# Nanobody mutations at a β-sheet surface of a bS18 acetyltransferase

A binder that covers exposed β-strands faces a mixed chemical problem: it must bury nonpolar side chains while compensating the backbone groups and charges that it cuts off from water. Here the surface belongs to the [ribosomal protein bS18]-alanine N-acetyltransferase of Neisseriaceae, and the binder is a 112-residue nanobody. All structures and effects are computational predictions, and none has been confirmed by experiment.

Target sequence: MKTNRLAQPNDLADLQRIDTQSNPSAWTAAHFEAACTSPHDTVLVLQQQQHIVAFIVWQTVCDEMELHLIATDTAYRQQGCASALIEHMLHVAHQQNIARIFLEVRQSNHAAQQLYAKHGFVHIATRKNYYSNGENAWIMERLC

Starting nanobody: EVQLVESGGGLVQAGGSLRLSCVASGIDVGTSPLAWYRQPPGNERDWVATIYSDRTYYADSVKGRFTVSRDNAKNTLYLQMNSLEPEDTATYYCWDSRRLIWGQGTLVTVSS

In silico complex, binder last:
């Protein structure tokens, strides 16, 4: 049984471990610590048998949300973990009367693009040379 | 079943204009988030324009020249292309992002 909860300070090492498995621009410990202490950020973890298996980070400012980061432990992929976290974020957005949610995703990350599209995000812009390796980003938006 | 059928492609001189149509069945064009993409010969598909709710969005390379619109009575999405350049040569596709459905495409060739 997988359950979700807010991240705690002792989770940071697990968040970094999971993020570095597949994120070319992996967040530093300082990035995760800042997100966990900011009143505008939410770090939600998905846990199974006391192991963190996935996480999501989003920011809320006024009536807008931005999905900053989402990652699933490679050992637990294709079990609906990312979808469950996105569904929770969307539920929170509804409760807070959020008007729109947006995100950036690498042009080459087709799996994530399809995941976001399935959850109602649409491609609204392309930002050239956005990532440090020169890769373009898709900007995607979901109106609420 | 959802289907998207593009038409209106063809050969046009640089500086000319062309209007593409995407006729939809199985969805309501008036309420669906839809987009145009294009695939230049030998290249990946590039995003062109999105219509989402009452908002429209355009790639930088086409802003001011292309306009996306819809006719709900005909259940049709349009792409009006003005001031065409040879770099606009591509197969143009209609896309339903919610259902992950592509049309078959319509070829636009812009000659210099």
């Amino acid at each position: 049984m997988k359950t979700n909860r807010l991240a705690q300070p002792n989770d940071l090492a697990d968040l970094q471990r999971i993020d570095t498995q597949s994120n070319p621009s992996a967040w530093t410990a300082a990035h995760f610590e800042a997100a966990c202490t900011s009143p505008h950020d939410t770090v939600l973890v998905l846990q199974q048998q006391q192991h963190i298996v996935a996480f999501i980070v989003w920011q809320t400012v006024c009536d807008e949300m931005e999905l900053h980061l989402i990652a699933t432990d490679t050992a637990y992929r294709q079990q609906g973990c990312a979808s469950a976290l996105i569904e929770h974020m969307l539920h929170v957005a509804h409760q807070q009367n959020i008007a729109r949610i947006f995100l950036e995703v690498r042009q080459s990350n087709h799996a994530a693009q399809q995941l976001y599209a399935k959850h109602g995000f649409v491609h609204i812009a392309t930002r050239k040379n956005y990532y440090s390796n020169g890769e373009n980003a898709w900007i995607m938006e979901r109106l609420c | 079943e959802v289907q998207l059928v593009e038409s209106g492609g063809g050969l046009v001189q640089a500086g000319g204009s062309l209007r593409l149509s995407c006729v939809a069945s199985g969805i309501d064009v008036g309420t669906s988030p839809l987009a145009w993409y294009r695939q230049p010969p030998g290249n990946e598909r590039d995003w062109v324009a999105t219509i989402y709710s009452d908002r429209t969005y355009y790639a930088d390379s086409v802003k001011g020249r292309f306009t996306v619109s819809r006719d709900n009575a005909k259940n049709t999405l349009y792409l009006q292309m003005n001031s065409l350049e040879p770099e606009d040569t591509a197969t143009y596709y209609c896309w339903d992002s919610r259902r992950l459905i592509w049309g078959q495409g319509t070829l636009v060739t812009v000659s210099s």

Numbering is sequential along each chain and follows no antibody scheme. Mutations are always in the nanobody, and each candidate is compared with the working design, the best found up to that point.

Initially, the nanobody's framework Trp47 lies over target His123, Ile124 and Ala125, while framework Tyr37 hydrogen-bonds to target His123 and meets Trp138. Pro33 in CDR1 and Thr50 and Tyr52 in CDR2 surround target Val122. Arg55 and Tyr57, also in CDR2, engage target Glu141 through a salt bridge and a hydrogen bond, respectively.

## 1. Tyr52Met + Ser53Asp

Tyr52Met + Ser53Asp, both in CDR2, leaves predicted binding essentially unchanged. Tyr52 contacts target Val122, Arg142 and Leu143 and hydrogen-bonds to the Leu143 backbone, whereas methionine keeps only Val122. Asp53 loses serine's faint contact with target Leu143. The additional tyrosine contacts therefore seem dispensable in this combination. The starting sequence remains the working design.

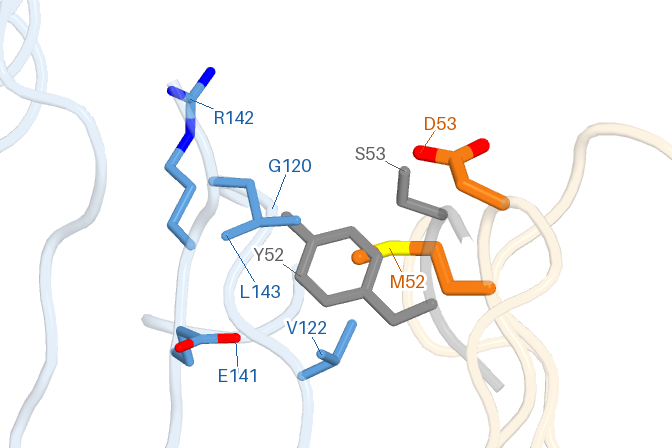
Tyr52Met + Ser53Asp near target Val122, Arg142 and Leu143, with old side chains gray, new ones orange and target residues blue. In every panel, a dashed line is a polar contact in that particular model; only those that persist from model to model count as bonds in the text.

## 2. Thr50Asp + Tyr52Trp

With Thr50Asp + Tyr52Trp, the predicted loss is large, and the nanobody cannot be placed reliably. Thr50 normally rests against target Val122 and hydrogen-bonds to the His123 backbone. Aspartate may bury a charge there, or tryptophan may crowd the neighboring space.

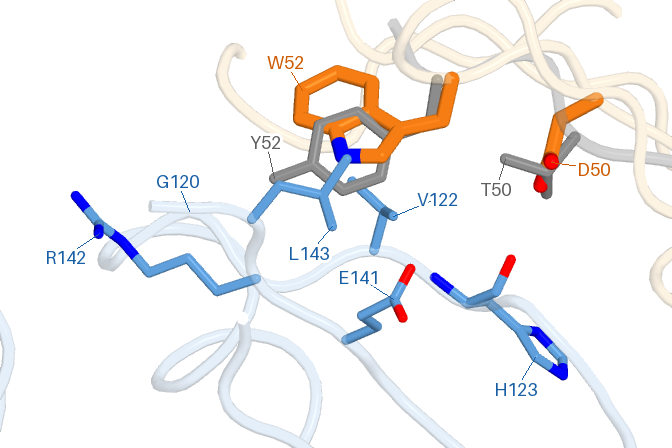
Thr50Asp + Tyr52Trp laid onto the earlier design's pose, beside target Val122, His123 and Leu143.

## 3. Tyr52Ile + Ser97Val

Tyr52Ile + Ser97Val brings a large predicted loss and an uncertain binding mode. Isoleucine lacks the hydroxyl of Tyr52. In CDR3, valine puts a β-branched side chain where serine only grazes target Ala117, Phe121 and Val122. Either substitution could be responsible.

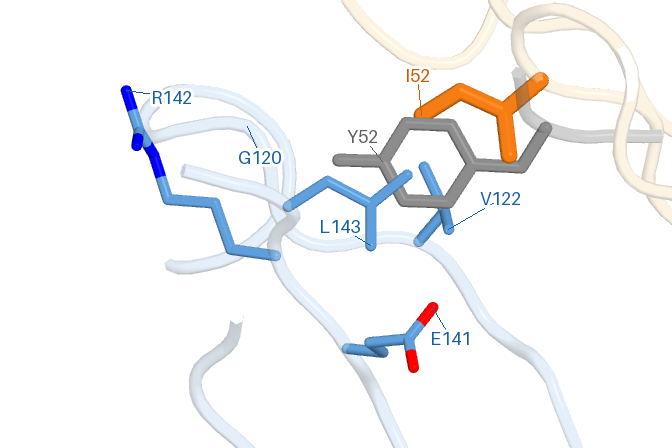
Tyr52Ile beside target Val122, Arg142 and Leu143.

## 4. Tyr52Arg + Arg98Pro

Tyr52Arg + Arg98Pro yields a predicted gain and becomes the working design. Arg52 retains contact with target Val122 and Leu143 and forms both a salt bridge and a backbone hydrogen bond with Glu141. Its aliphatic stem and charged tip plausibly suit a nonpolar patch bordered by an acid.

In CDR3, Pro98 makes only glancing contact, as arginine did, but nearby Leu100 now meets target Lys118. Nanobody Tyr57 loses its hydrogen bond to target Glu141. Either mutation, or both, may supply the gain.

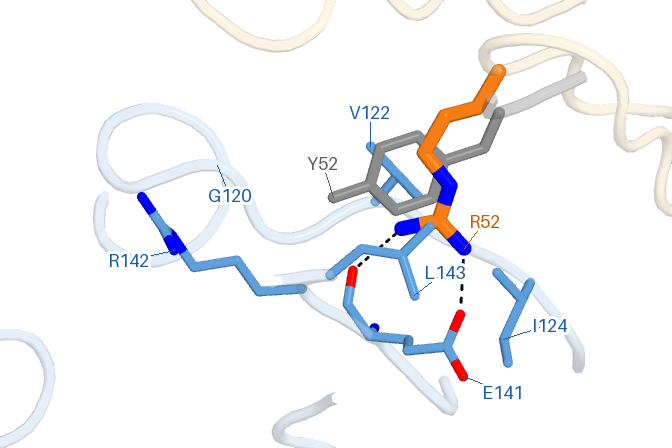
Tyr52Arg beside target Val122, Glu141 and Leu143.

## 5. Pro33Asp + Leu100Phe

A combination of Pro33Asp + Leu100Phe incurs a large predicted loss. Asp33 still touches target Val122, setting a carboxylate against a nonpolar group, and nanobody Thr50 loses contact with that valine. On the target helix, Phe100 meets Gln113 and Gln114 instead of leucine's Gln114 and Lys118. Both patches may fit less well.

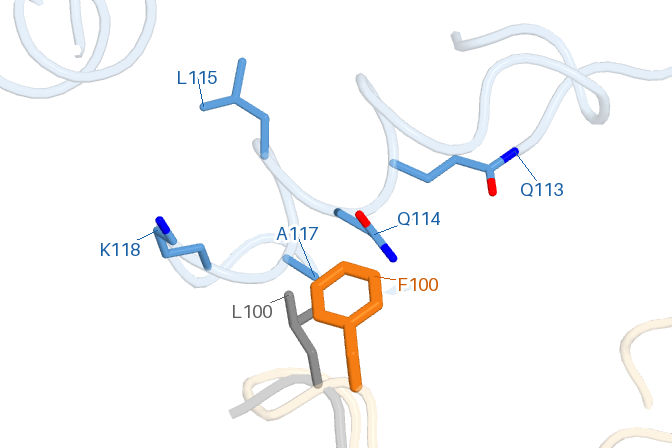
Leu100Phe beside target Gln113, Gln114 and Lys118.

## 6. Arg55Tyr + Tyr57Ala

For Arg55Tyr + Tyr57Ala, the result is a large predicted loss with no dependable placement. In the working design, Arg55 only skims target Glu141 and Leu143, while Tyr57 covers Ile124. Removing that ring is the likelier cause, although the lost positive charge could also matter.

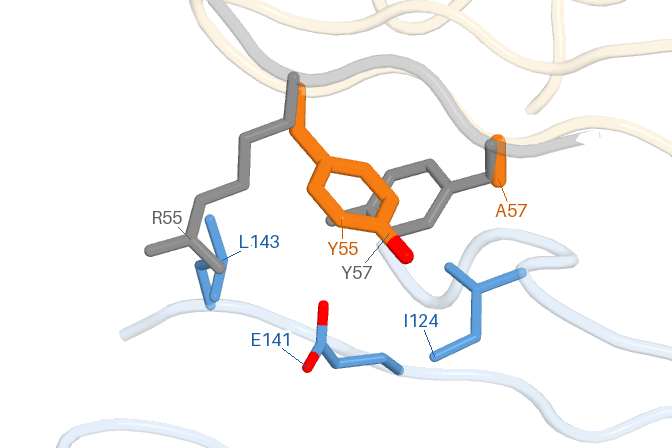
Arg55Tyr + Tyr57Ala near target Ile124, Glu141 and Leu143.

## 7. Thr50Tyr + Arg52Tyr

Thr50Tyr + Arg52Tyr produces a large predicted loss, leaving the complex poorly defined. Restoring Tyr52 removes the salt bridge to target Glu141, but the starting design accommodates that tyrosine. Suspicion thus falls mainly on Tyr50, probably too bulky for threonine's place against target Val122 and His123.

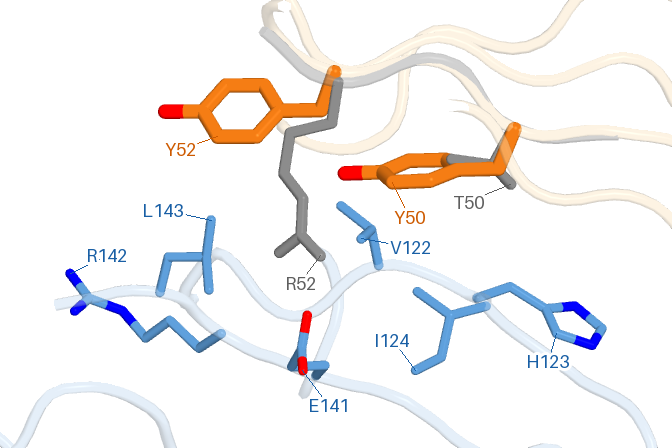
Thr50Tyr + Arg52Tyr laid onto the earlier design's pose, near target Val122, His123 and Glu141.

## 8. Arg52Ile + Trp95Tyr

Introducing Arg52Ile + Trp95Tyr causes a large predicted loss. Ile52 keeps the contacts with target Val122 and Leu143 but forfeits both polar links to Glu141. New hydrogen bonds from nanobody Trp47 to the target His123 backbone and from Tyr57 to Glu141 do not compensate. Tyr95 in CDR3 just reaches target Ala117. The tryptophan has no persistent target contact, though it might support the loop.

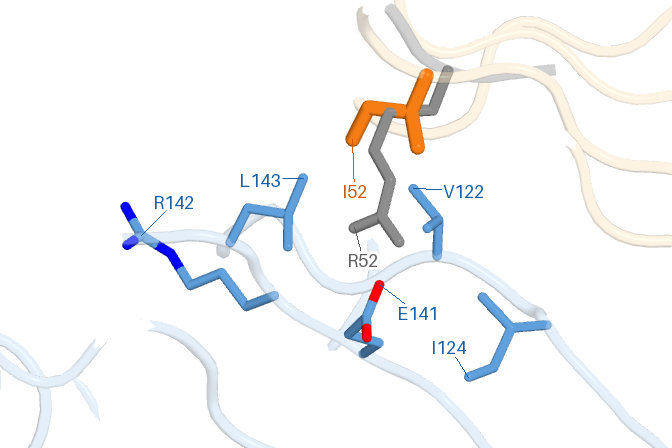
Arg52Ile beside target Val122, Glu141 and Leu143.

## 9. Tyr57Met + Leu100Arg

Tyr57Met + Leu100Arg shows a large predicted loss, and no trustworthy arrangement emerges. Methionine replaces the ring over target Ile124. Arginine introduces a positive charge where leucine lies against target Gln114 and Lys118, so repulsion from the lysine may contribute.

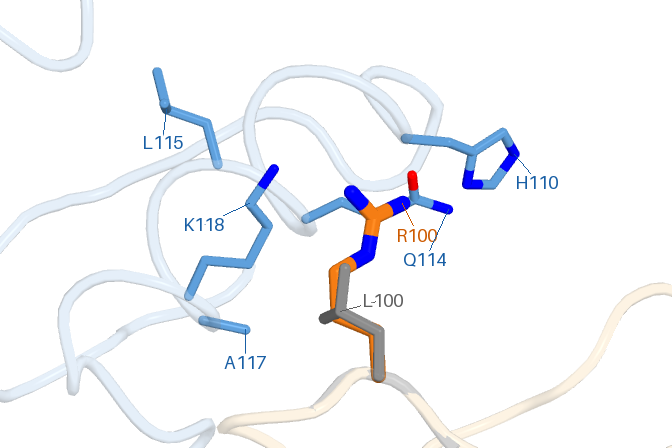
Leu100Arg laid onto the earlier design's pose, near target Gln114, Ala117 and Lys118.

## 10. Tyr57Leu + Ser97Ile

The candidate Tyr57Leu + Ser97Ile registers a large predicted loss, with its orientation unresolved. Leucine lacks the flat face that Tyr57 presents to target Ile124. Isoleucine removes the hydroxyl of Ser97, which in the working design hydrogen-bonds to the target Phe121 backbone, and repeats the β-branching of candidate 3.

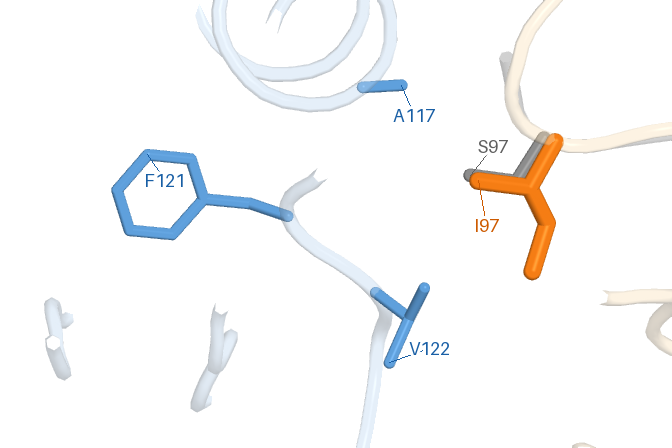
Ser97Ile beside target Ala117, Phe121 and Val122.

## 11. Arg52Leu + Pro98Tyr

Under Arg52Leu + Pro98Tyr, a large predicted loss accompanies an unreliable model of the complex. Leucine cannot reproduce arginine's salt bridge to target Glu141. Tyrosine adds bulk and releases the proline's backbone constraint near target Ala117 and Lys118. These effects cannot be separated.

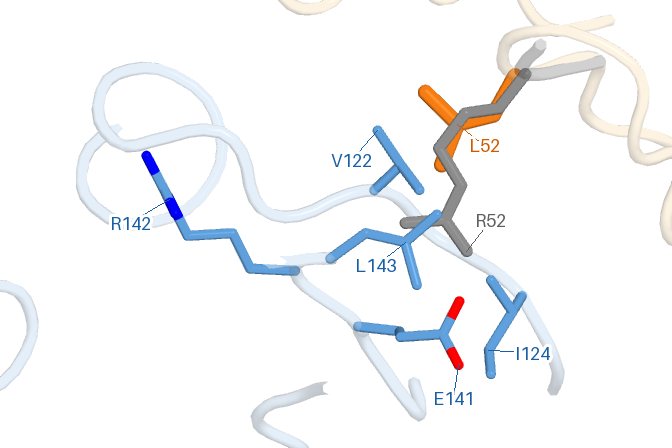
Arg52Leu beside target Val122, Glu141 and Leu143.

## 12. Pro33Leu + Arg52Lys

Pro33Leu + Arg52Lys also gives a large predicted loss without a settled binding mode. Leucine may overfill proline's space against target Val122 or reshape CDR1. Lysine preserves the charge at position 52 but lacks arginine's broad array of hydrogen-bond donors for target Glu141.

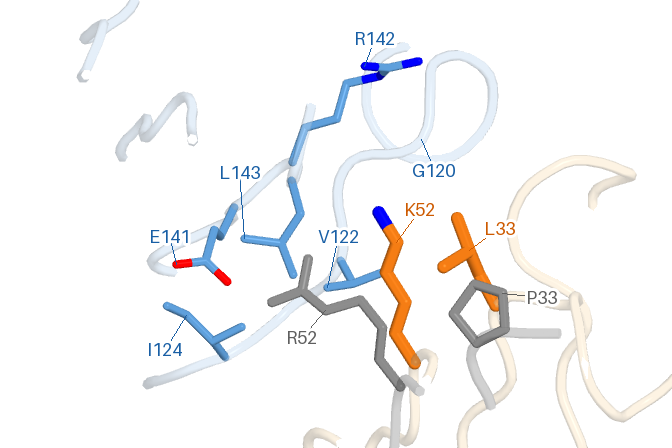
Pro33Leu + Arg52Lys near target Val122, Glu141 and Leu143.

## 13. Tyr57Met + Leu100Met

The effect of Tyr57Met + Leu100Met is a predicted loss. Met57 still reaches target Ile124, while Met100 keeps target Gln114 and exchanges Lys118 for Ala117. Nanobody Arg55 regains its salt bridge to target Glu141, but nanobody Asp54, now touching Leu143, approaches the same negative charge. Candidate 9 shares Met57 and fares worse, suggesting that position 100 tolerates methionine better than arginine.

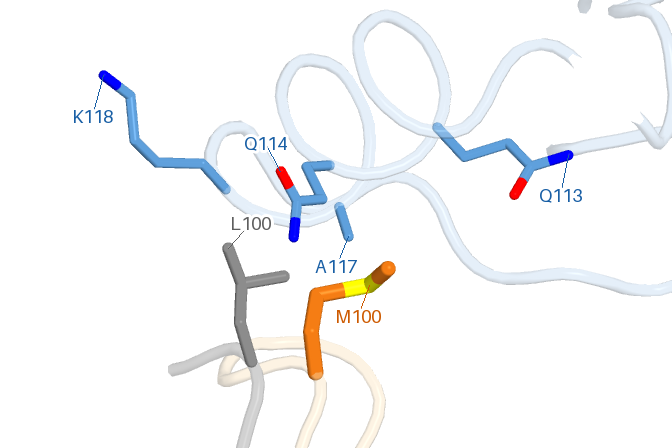
Leu100Met beside target Gln114, Ala117 and Lys118.

## 14. Arg52Lys + Pro98Glu

Arg52Lys + Pro98Glu leads to a predicted loss. Lys52 stays on target Val122 but hydrogen-bonds to the Gly120 backbone, abandoning Glu141 and Leu143. Nanobody Tyr57 and Arg55, respectively, pick up those two residues, and Glu98 only brushes target Ala117. Positive charge alone evidently does not secure the modelled salt bridge, although losing the proline may also carry a cost.

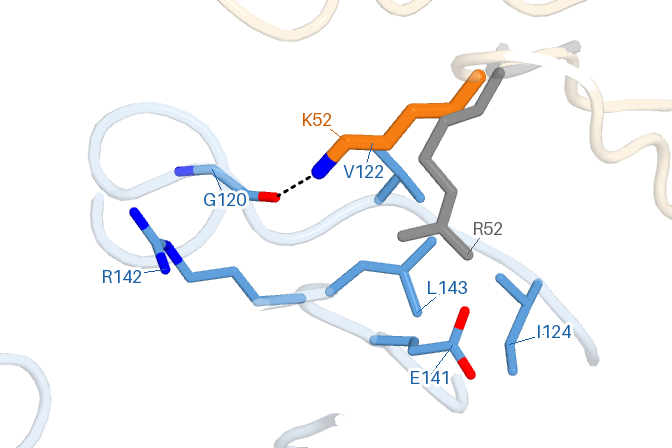
Arg52Lys beside target Gly120, Val122 and Glu141.

## 15. Val29Ile + Ser97Gly

From Val29Ile + Ser97Gly comes a predicted gain, and both mutations enter the working design. Neither valine nor isoleucine at CDR1 position 29 makes sustained target contact. Gly97 gives up the hydrogen bond to the target Phe121 backbone and lightly touches Ala117 and Lys118. The contacts do not explain the gain, but they suggest that this hydrogen bond is expendable.

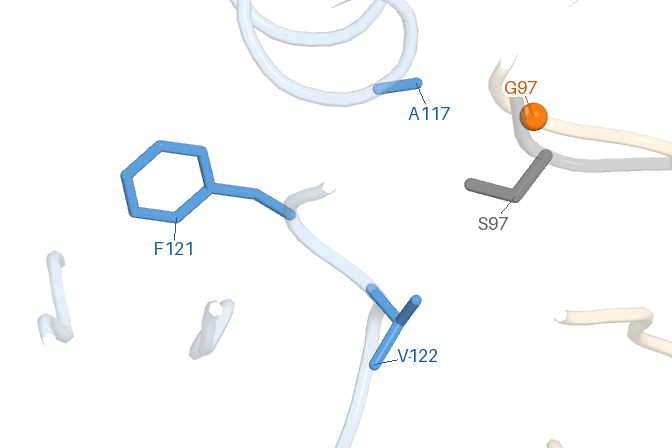
Ser97Gly beside target Ala117, Phe121 and Val122.

## 16. Pro33Gly + Tyr57His

Pro33Gly + Tyr57His results in a large predicted loss, with the nanobody's position in doubt. Glycine removes the ring touching target Val122 and may loosen CDR1. Histidine offers target Ile124 a smaller, more polar ring than tyrosine. Both changes plausibly erode nonpolar contact.

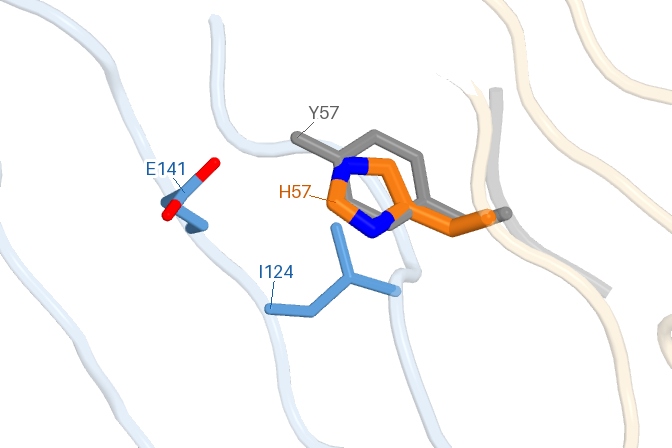
Tyr57His beside target Ile124 and Glu141.

## 17. Thr56Ile + Gly97Phe

With Thr56Ile + Gly97Phe there is a predicted gain, and the pair is carried forward. Position 56 in CDR2 has no lasting target contact before or after. Phe97 replaces glycine's marginal contacts with packing against target Ala117, Val122 and His123, spanning helix and strand. This is the likelier source of the gain, though it is not isolated. The losses with valine and isoleucine here may therefore reflect β-branching or their partner mutations more than size.

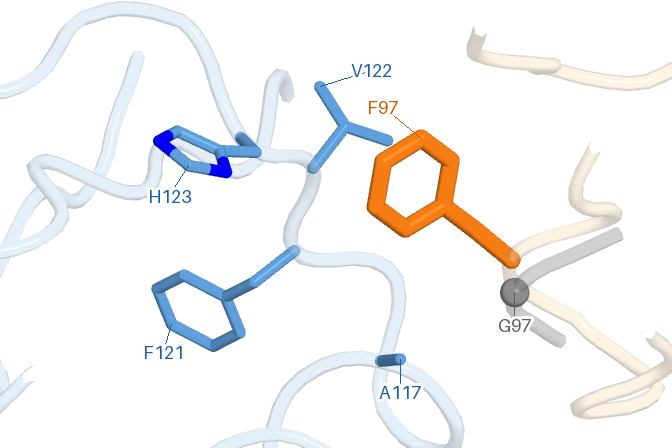
Gly97Phe beside target Ala117, Val122 and His123.

## Final design and the preferences of the site

Candidate 17 is the best overall, with a confidently modelled interface and a large predicted gain over the start. It carries Val29Ile + Tyr52Arg + Thr56Ile + Ser97Phe + Arg98Pro.

Final nanobody: EVQLVESGGGLVQAGGSLRLSCVASGIDIGTSPLAWYRQPPGNERDWVATIRSDRIYYADSVKGRFTVSRDNAKNTLYLQMNSLEPEDTATYYCWDFPRLIWGQGTLVTVSS

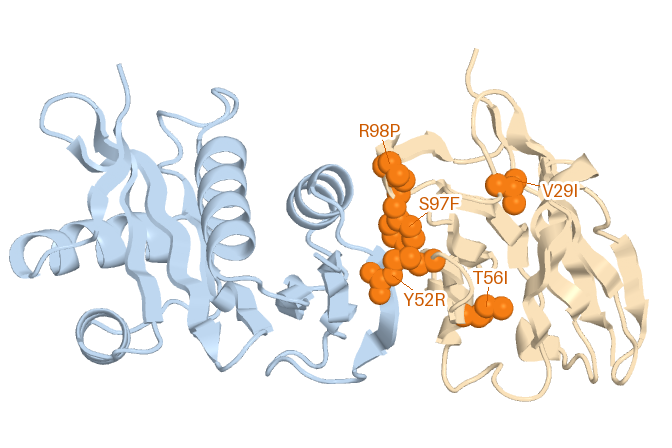
The whole final complex, with the target pale blue, the nanobody pale orange and side chains that differ from the start as orange spheres.

The predictions favor a binder centered on target Val122 to Ala125. Compact, uncharged Pro33 and Thr50 flank target Val122, with the threonine also hydrogen-bonding to the His123 backbone. Aromatic Trp47 and Tyr57 cover target Ile124, and Tyr37 engages target His123 and Trp138. The framework pair, Tyr37 and Trp47, is never mutated, so its importance rests on contacts alone.

On one side of this core, the favored residue is Arg52, which crosses target Val122 and Leu143 to pair with Glu141. On the other, Phe97 fills the space between target Ala117 and the strand, and Leu100 rests on target Gln114 and Lys118.

Because every candidate changes two residues, the cautions are provisional. The predictions disfavor acidic or bulky side chains at nanobody positions 33 and 50, β-branching at 97, positive charge at 100, and giving up Pro33, Arg52 or Tyr57, even for a chemically similar residue.